# Minibinder mutations against a bdelloid TLDc protein

The target is a TLDc domain-containing protein from Bdelloidea.

Target sequence: MWRLIYKATRDGFSSTDFYRCCDRKGATLTVIQSSSGHLFGGYTSINWESHENWKWSVDTSAFLFTLINPYKILPTKYQINAEGRNAIGCKTTMGPTFGLRDICIYSDSNQNARSNIMFPSDYIDSTGKGRLTFTGSHYFKTVEIEVYALKQK

Starting binder: DDFTLNDNLEDPPSELIASAKKIVEESDDKDTLYDVLLMMSLHLFVKPISKKQMKKINKILDSISKKNKKYGSKDISTLIKNLRAKKPVEGLDD

The two are predicted to dock like this:
Amino acid sequence: MWRLIYKATRDGFSSTDFYRCCDRKGATLTVIQSSSGHLFGGYTSINWESHENWKWSVDTSAFLFTLINPYKILPTKYQINAEGRNAIGCKTTMGPTFGLRDICIYSDSNQNARSNIMFPSDYIDSTGKGRLTFTGSHYFKTVEIEVYALKQK
Amino acid sequence: DDFTLNDNLEDPPSELIASAKKIVEESDDKDTLYDVLLMMSLHLFVKPISKKQMKKINKILDSISKKNKKYGSKDISTLIKNLRAKKPVEGLDD
């Protein structure tokens, strides 16, 4: 059962707002909408935890996904590398980050275009568009971020 | 309580379809309809779907499309279009 725990237009776009809502909530799905209208994100089974310095964690179940993209790729999951290395990155001053920088959301991502895509690095690219897969560009602004947590019965 | 969708990434498609149908029957809310489409897209697209299940999915999509007329959401329309493109598998049990 999935429960919406964070919605940036409701809760705020800062990294502080993200960690206030999402810190230590277990397995999560993160859905990101760019200002160009594209929808993508990631899944992790481990906790988001705020840290002053970058900390990347192992999760062999992690994946990225695209739901709406500029290339008419139908909804697709991109699995993490076999070792699950660098599944998510946590830093207090940054938004949700998957891989070293496969998807990297900056704080206040609705007010700046610093958020960026370096996919594929830690996640496997099965559709062949590389860094352009999710938005058609390396940099983007967001208009929405939603995080769903997996609830226990 | 907050919005919840009764689904699991590992659950059979029939449980997700039933949950989505119920939510769409009970809500006109744009954000609820959008969230149902997100979760259907994440869970259903990679799973084999029977012809009978696909008919049920299309009925849910028809209902969302009708309710979307007052919102005119392109995101909802695009998610519907992508889900309709999924091809069912012959001979699969419902």

All structures and binding outcomes here are computed, not measured.

## Helices 2 and 4 and the N-terminal loop

The first mutant changes binder Leu38 to Trp and is predicted to bind much more weakly than the starting design. Leu38, in helix 2, rests against target Val31. With tryptophan there is no reliable model of the complex, suggesting that the double ring is too large for this spot. The starting design remains the incumbent.

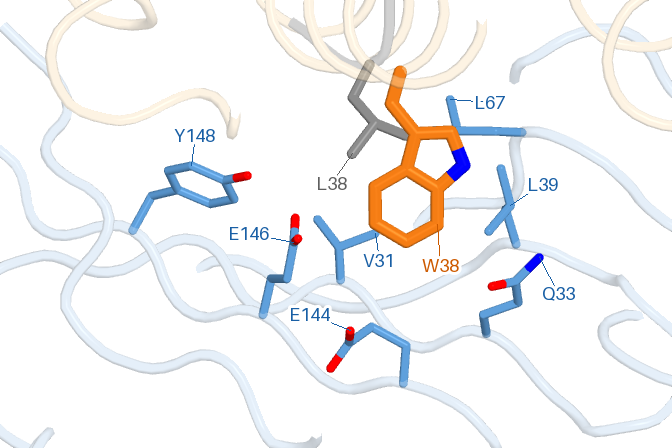
Leu38 to Trp, with the old side chain in gray, the new one in orange and target residues, including Val31, Leu39 and Leu67, in blue. These views use one predicted model apiece and draw its polar contacts as dashes; the description keeps to bonds found in a majority of the models.

Asn82 to Tyr, in helix 4, is expected to hurt badly. The asparagine hydrogen-bonds to the backbone of target Leu67 and lies against target Leu74 and Pro75. The mutant cannot be placed with confidence; tyrosine is probably too long to reproduce that bond.

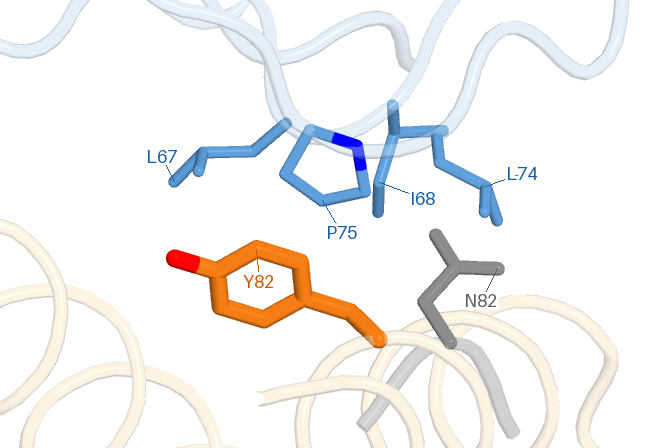
Asn82 to Tyr beside target Leu67, Ile68, Leu74 and Pro75.

Together, Leu9 to Tyr, Tyr34 to Arg, Leu79 to Lys and Ala85 to Ser are predicted to destabilize the complex severely. In the incumbent, loop residue Leu9 touches target Trp2 and Tyr43, while Tyr34 in helix 2 meets target Leu39. From helix 4, Leu79 covers target Leu39 and Ile68, and Ala85 touches target Leu74. The mutant's binding geometry is uncertain. Bringing two positive charges to the nonpolar surface around Leu39 is a plausible cause, but no single mutation can be blamed.

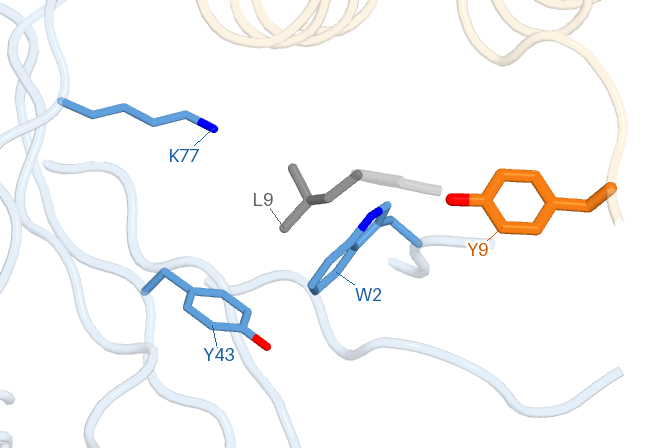
Leu9 to Tyr near target Trp2, Tyr43 and Lys77, with the mutant laid onto the earlier design's pose.

Changing Phe45 to His in helix 2 is expected to give a weaker binder. The phenyl ring sits against target Leu74 and Pro75, whereas the histidine mutant has no dependable placement. Histidine keeps a flat ring but is more polar, which likely suits these hydrocarbon side chains less well.

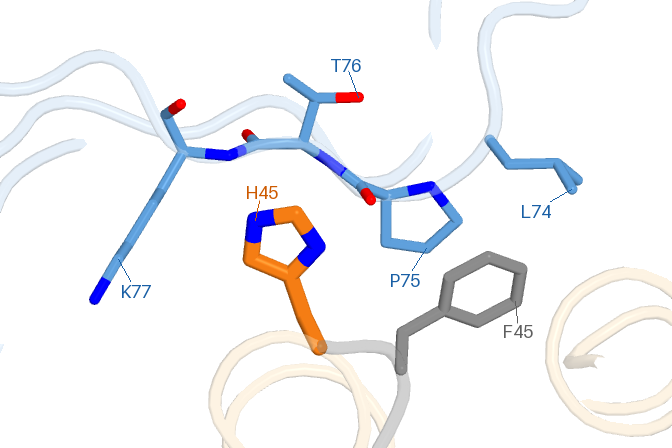
Phe45 to His with target Leu74, Pro75, Thr76 and Lys77.

With Leu42 to Ala, the binder is predicted to bind more weakly. Leu42 reaches from helix 2 into a hydrophobic patch formed by target Leu29, Phe65 and Leu67. A lone methyl group would presumably leave much of that patch uncovered, though the mutant's model is too uncertain to show it.

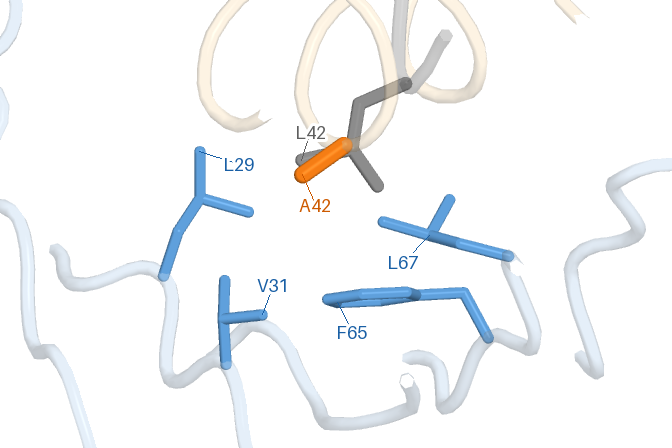
Leu42 to Ala facing target Leu29, Val31, Phe65 and Leu67.

Leu9 to Glu is expected neither to help nor to hurt, so the incumbent stays. The leucine's contacts with target Trp2 and Tyr43 disappear, and the glutamate finds no lasting partner on the target. This loop position apparently contributes little: a contact seen in a model need not be an important one.

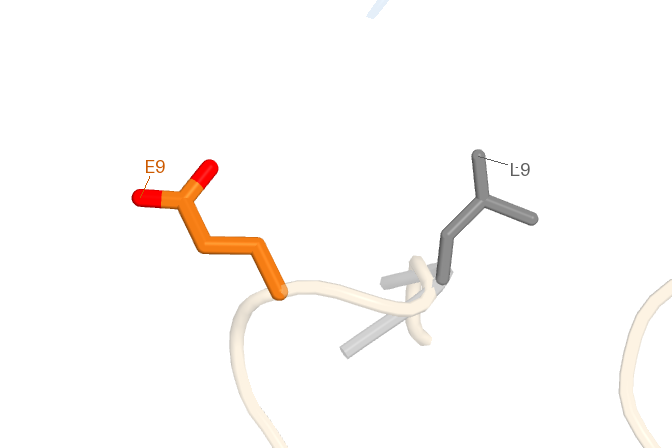
Leu9 to Glu, with the old binder laid onto the new pose and no target residue near enough to draw.

Back in helix 2, Phe45 to Glu is predicted to destabilize the complex greatly. It removes the ring that meets target Leu74 and Pro75, and no trustworthy arrangement emerges. A carboxylate is costly to strip of water, which may explain why glutamate fares worse here than histidine, even with target Lys77 nearby.

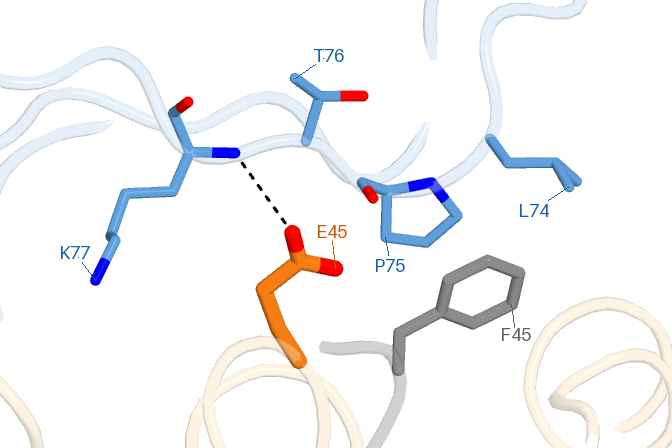
Phe45 to Glu alongside target Leu74, Pro75, Thr76 and Lys77.

The Asn82 to Phe mutant is expected to be a weaker binder. Its position on the target is unresolved, but a phenyl side chain cannot make asparagine's hydrogen bond to the backbone of target Leu67. Both aromatic replacements lose ground, suggesting that this site prefers a compact polar group.

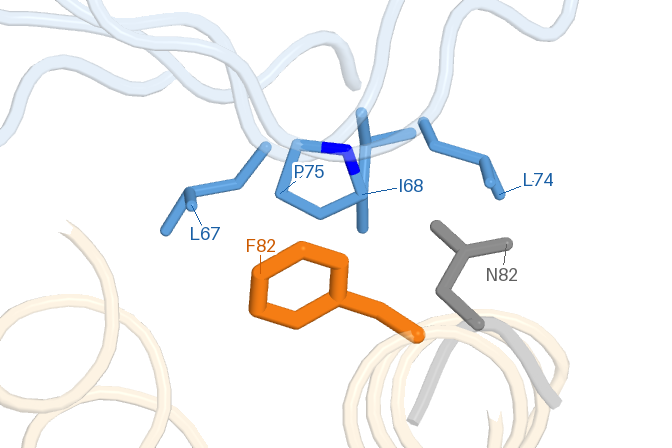
Asn82 to Phe near target Leu67, Ile68, Leu74 and Pro75.

## The C-terminal half of helix 2

Mutating Leu42 to Ile gives a design predicted to bind more tightly, and it becomes the incumbent. Isoleucine meets target Leu29, Phe65 and Leu67 just as leucine does, so the contacts alone do not explain the gain. Unlike alanine, it preserves the hydrophobic volume, and branching closer to the backbone may fit the patch better.

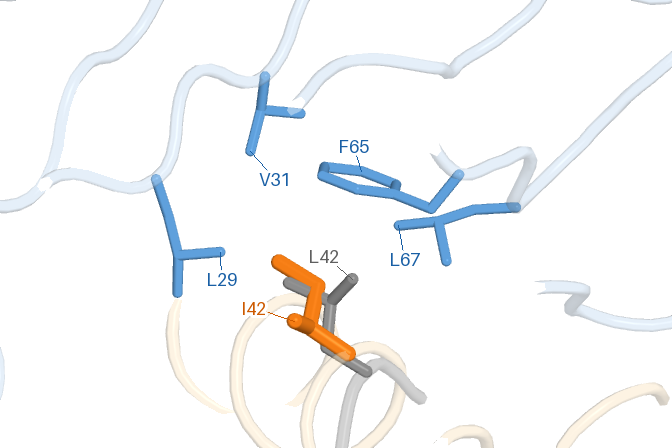
Leu42 to Ile against target Leu29, Val31, Phe65 and Leu67.

On this Ile42 background, His43 to Tyr is expected to hurt greatly. The histidine both lies against target Trp2 and hydrogen-bonds to it. No convincing complex is modelled with tyrosine, whose longer side chain probably cannot keep the same bonding geometry. His43 is retained.

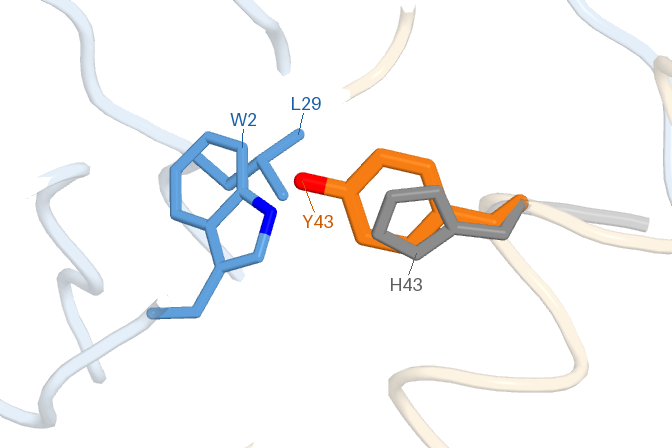
His43 to Tyr beside target Trp2 and Leu29.

Phe45 to Leu is predicted to stabilize the complex substantially. In the incumbent, the phenylalanine now contacts target Phe65, Leu67, Pro75, Thr76 and Lys77. Leucine keeps all of these except Leu67, and elsewhere binder Asp2 gains a salt bridge to target Arg10. Taken with the histidine and glutamate mutants, this suggests that position 45 needs a nonpolar side chain and that an aliphatic one fits more easily than a rigid ring. The new incumbent carries Ile42 and Leu45.

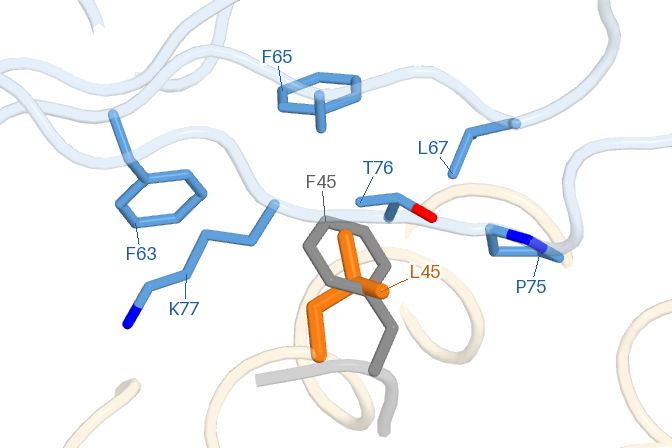
Phe45 to Leu among target Phe63, Phe65, Leu67, Pro75, Thr76 and Lys77.

## The binder's N-terminal segment

Leu5 to Ile leaves predicted binding about the same and is not kept. Either residue makes a backbone hydrogen bond to the backbone of target Trp2, which likely explains why the side-chain swap matters little. A hydrogen bond from the backbone of binder Asp7 to that tryptophan is lost without evident cost.

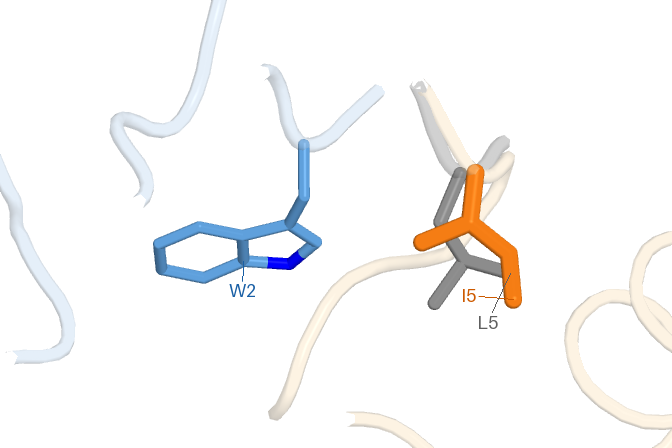
Leu5 to Ile next to target Trp2.

No real change in binding is expected from Thr4 to Val, and the incumbent stands. Both side chains lie against target Met1 and Arg3. Valine has nearly the shape of threonine, with a methyl in place of the hydroxyl, so the hydroxyl seems dispensable.

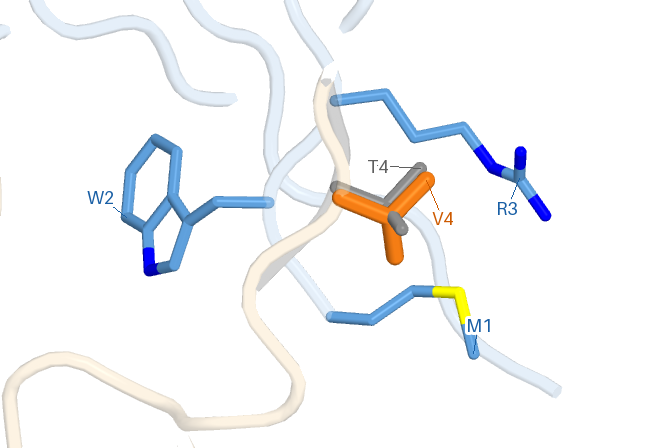
Thr4 to Val with target Met1, Trp2 and Arg3.

## Helix 2 and its flanking contacts

Val46 to Ala, in helix 2, is predicted to bind more weakly and is set aside. Valine touches target Phe63 and Lys77, while alanine reaches only the lysine. Lost hydrophobic contact with the Phe63 ring is the likely cost.

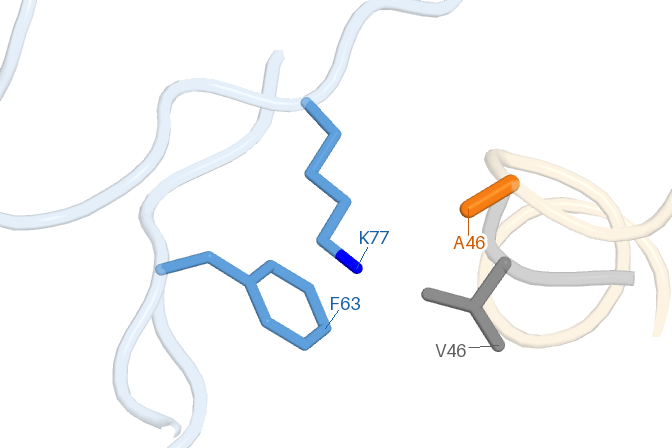
Val46 to Ala facing target Phe63 and Lys77.

A mutant combining Asp2 to Val, Asp7 to Gly, Leu38 to Val and Asp75 to Ile is expected to be a stronger binder, and all four mutations pass into the incumbent. In the loop, position 2 trades its salt bridge with target Arg10 for packing against target Arg3. Gly7 only grazes target Met1, Trp2 and Leu150, where the Asp7 backbone hydrogen-bonds to Trp2. Val38 keeps the contact with target Val31, and in helix 4, Ile75 leans on target Gln33 instead of hydrogen-bonding to it. Elsewhere, binder Phe3 picks up target Leu4, and binder Val46 loses touch with target Lys77.

Removing three carboxylates may make the binder's surface easier to bury, but the credit cannot be divided among the mutations. At position 38, valine is at least tolerated in this company, in contrast to the bulky tryptophan tried earlier.

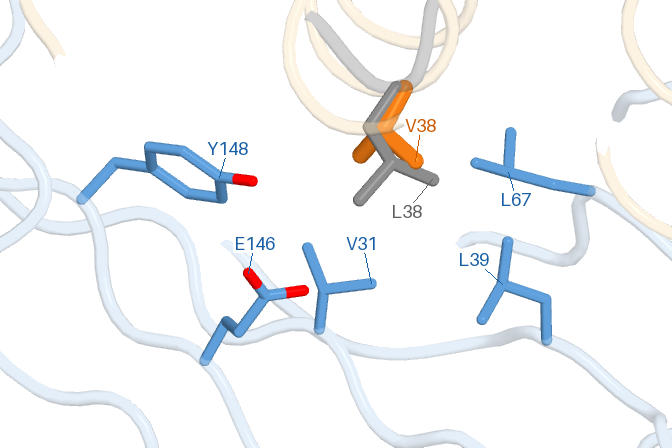
Leu38 to Val with target Val31, Leu39, Leu67, Glu146 and Tyr148.

Leu45 to Met is predicted to bind about as tightly as the incumbent, so leucine stays. Methionine likewise meets target Phe65, Pro75, Thr76 and Lys77. Binder Glu15 gains a salt bridge to target Lys153 and binder Asn82 a contact with target Leu74, while binder Ile42 and Leu79 lose contact with target Phe63 and Leu67, respectively. The tie supports the inference that position 45 suits a medium-sized, nonpolar side chain without a ring.

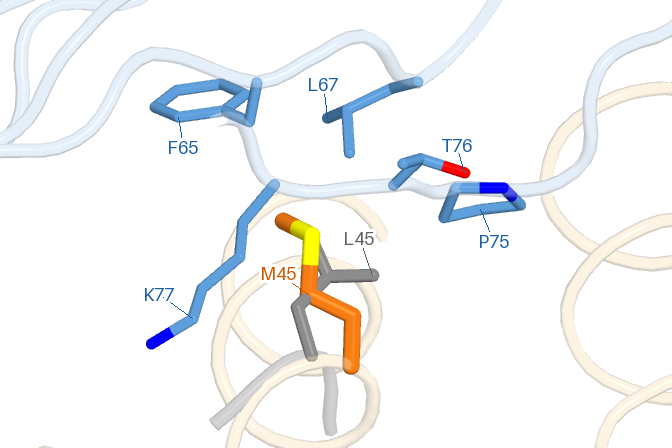
Leu45 to Met amid target Phe65, Leu67, Pro75, Thr76 and Lys77.

## The whole interface

The best design overall carries Asp2 to Val, Asp7 to Gly, Leu38 to Val, Leu42 to Ile, Phe45 to Leu and Asp75 to Ile. It is predicted to bind much more tightly than the starting design, and its interface is modelled with confidence.

Final binder: DVFTLNGNLEDPPSELIASAKKIVEESDDKDTLYDVLVMMSIHLLVKPISKKQMKKINKILDSISKKNKKYGSKIISTLIKNLRAKKPVEGLDD

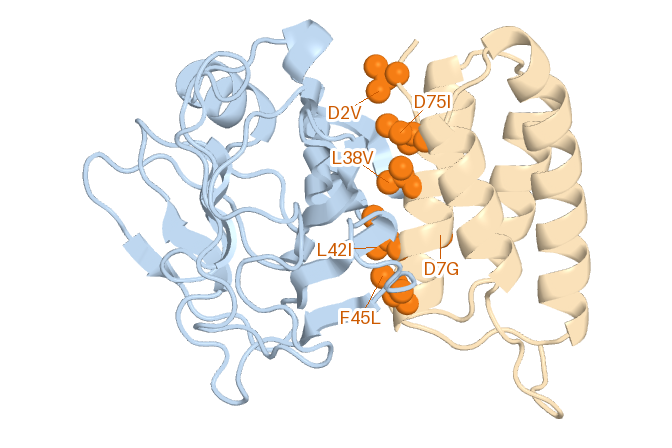
The final complex, with the target in pale blue, the binder in pale orange and side chains that differ from the start as orange spheres.

The predictions favor a helix 2 that lays medium-sized aliphatic side chains across the target's hydrophobic strands. Isoleucine is preferred at binder position 42, over target Leu29, Phe63, Phe65 and Leu67. Leucine or methionine suits position 45, against target Phe65 and Pro75 through Lys77. Valine serves at 46 beside target Phe63, and leucine or valine at 38 beside target Val31.

Around this core, they favor keeping two polar binder residues: His43, hydrogen-bonded to target Trp2, and Asn82, hydrogen-bonded to the backbone of target Leu67. Binder Tyr34 and Leu79 cover target Leu39, though neither is tested alone. Binder Phe3 and Leu5 pair backbone to backbone with the target's first strand, and this loop accepts the individual changes tried at positions 4, 5 and 9.

The predictions disfavor large rings at binder positions 38 and 82, tyrosine at 43, polar or charged side chains at 45, and trimming 42 or 46 to alanine.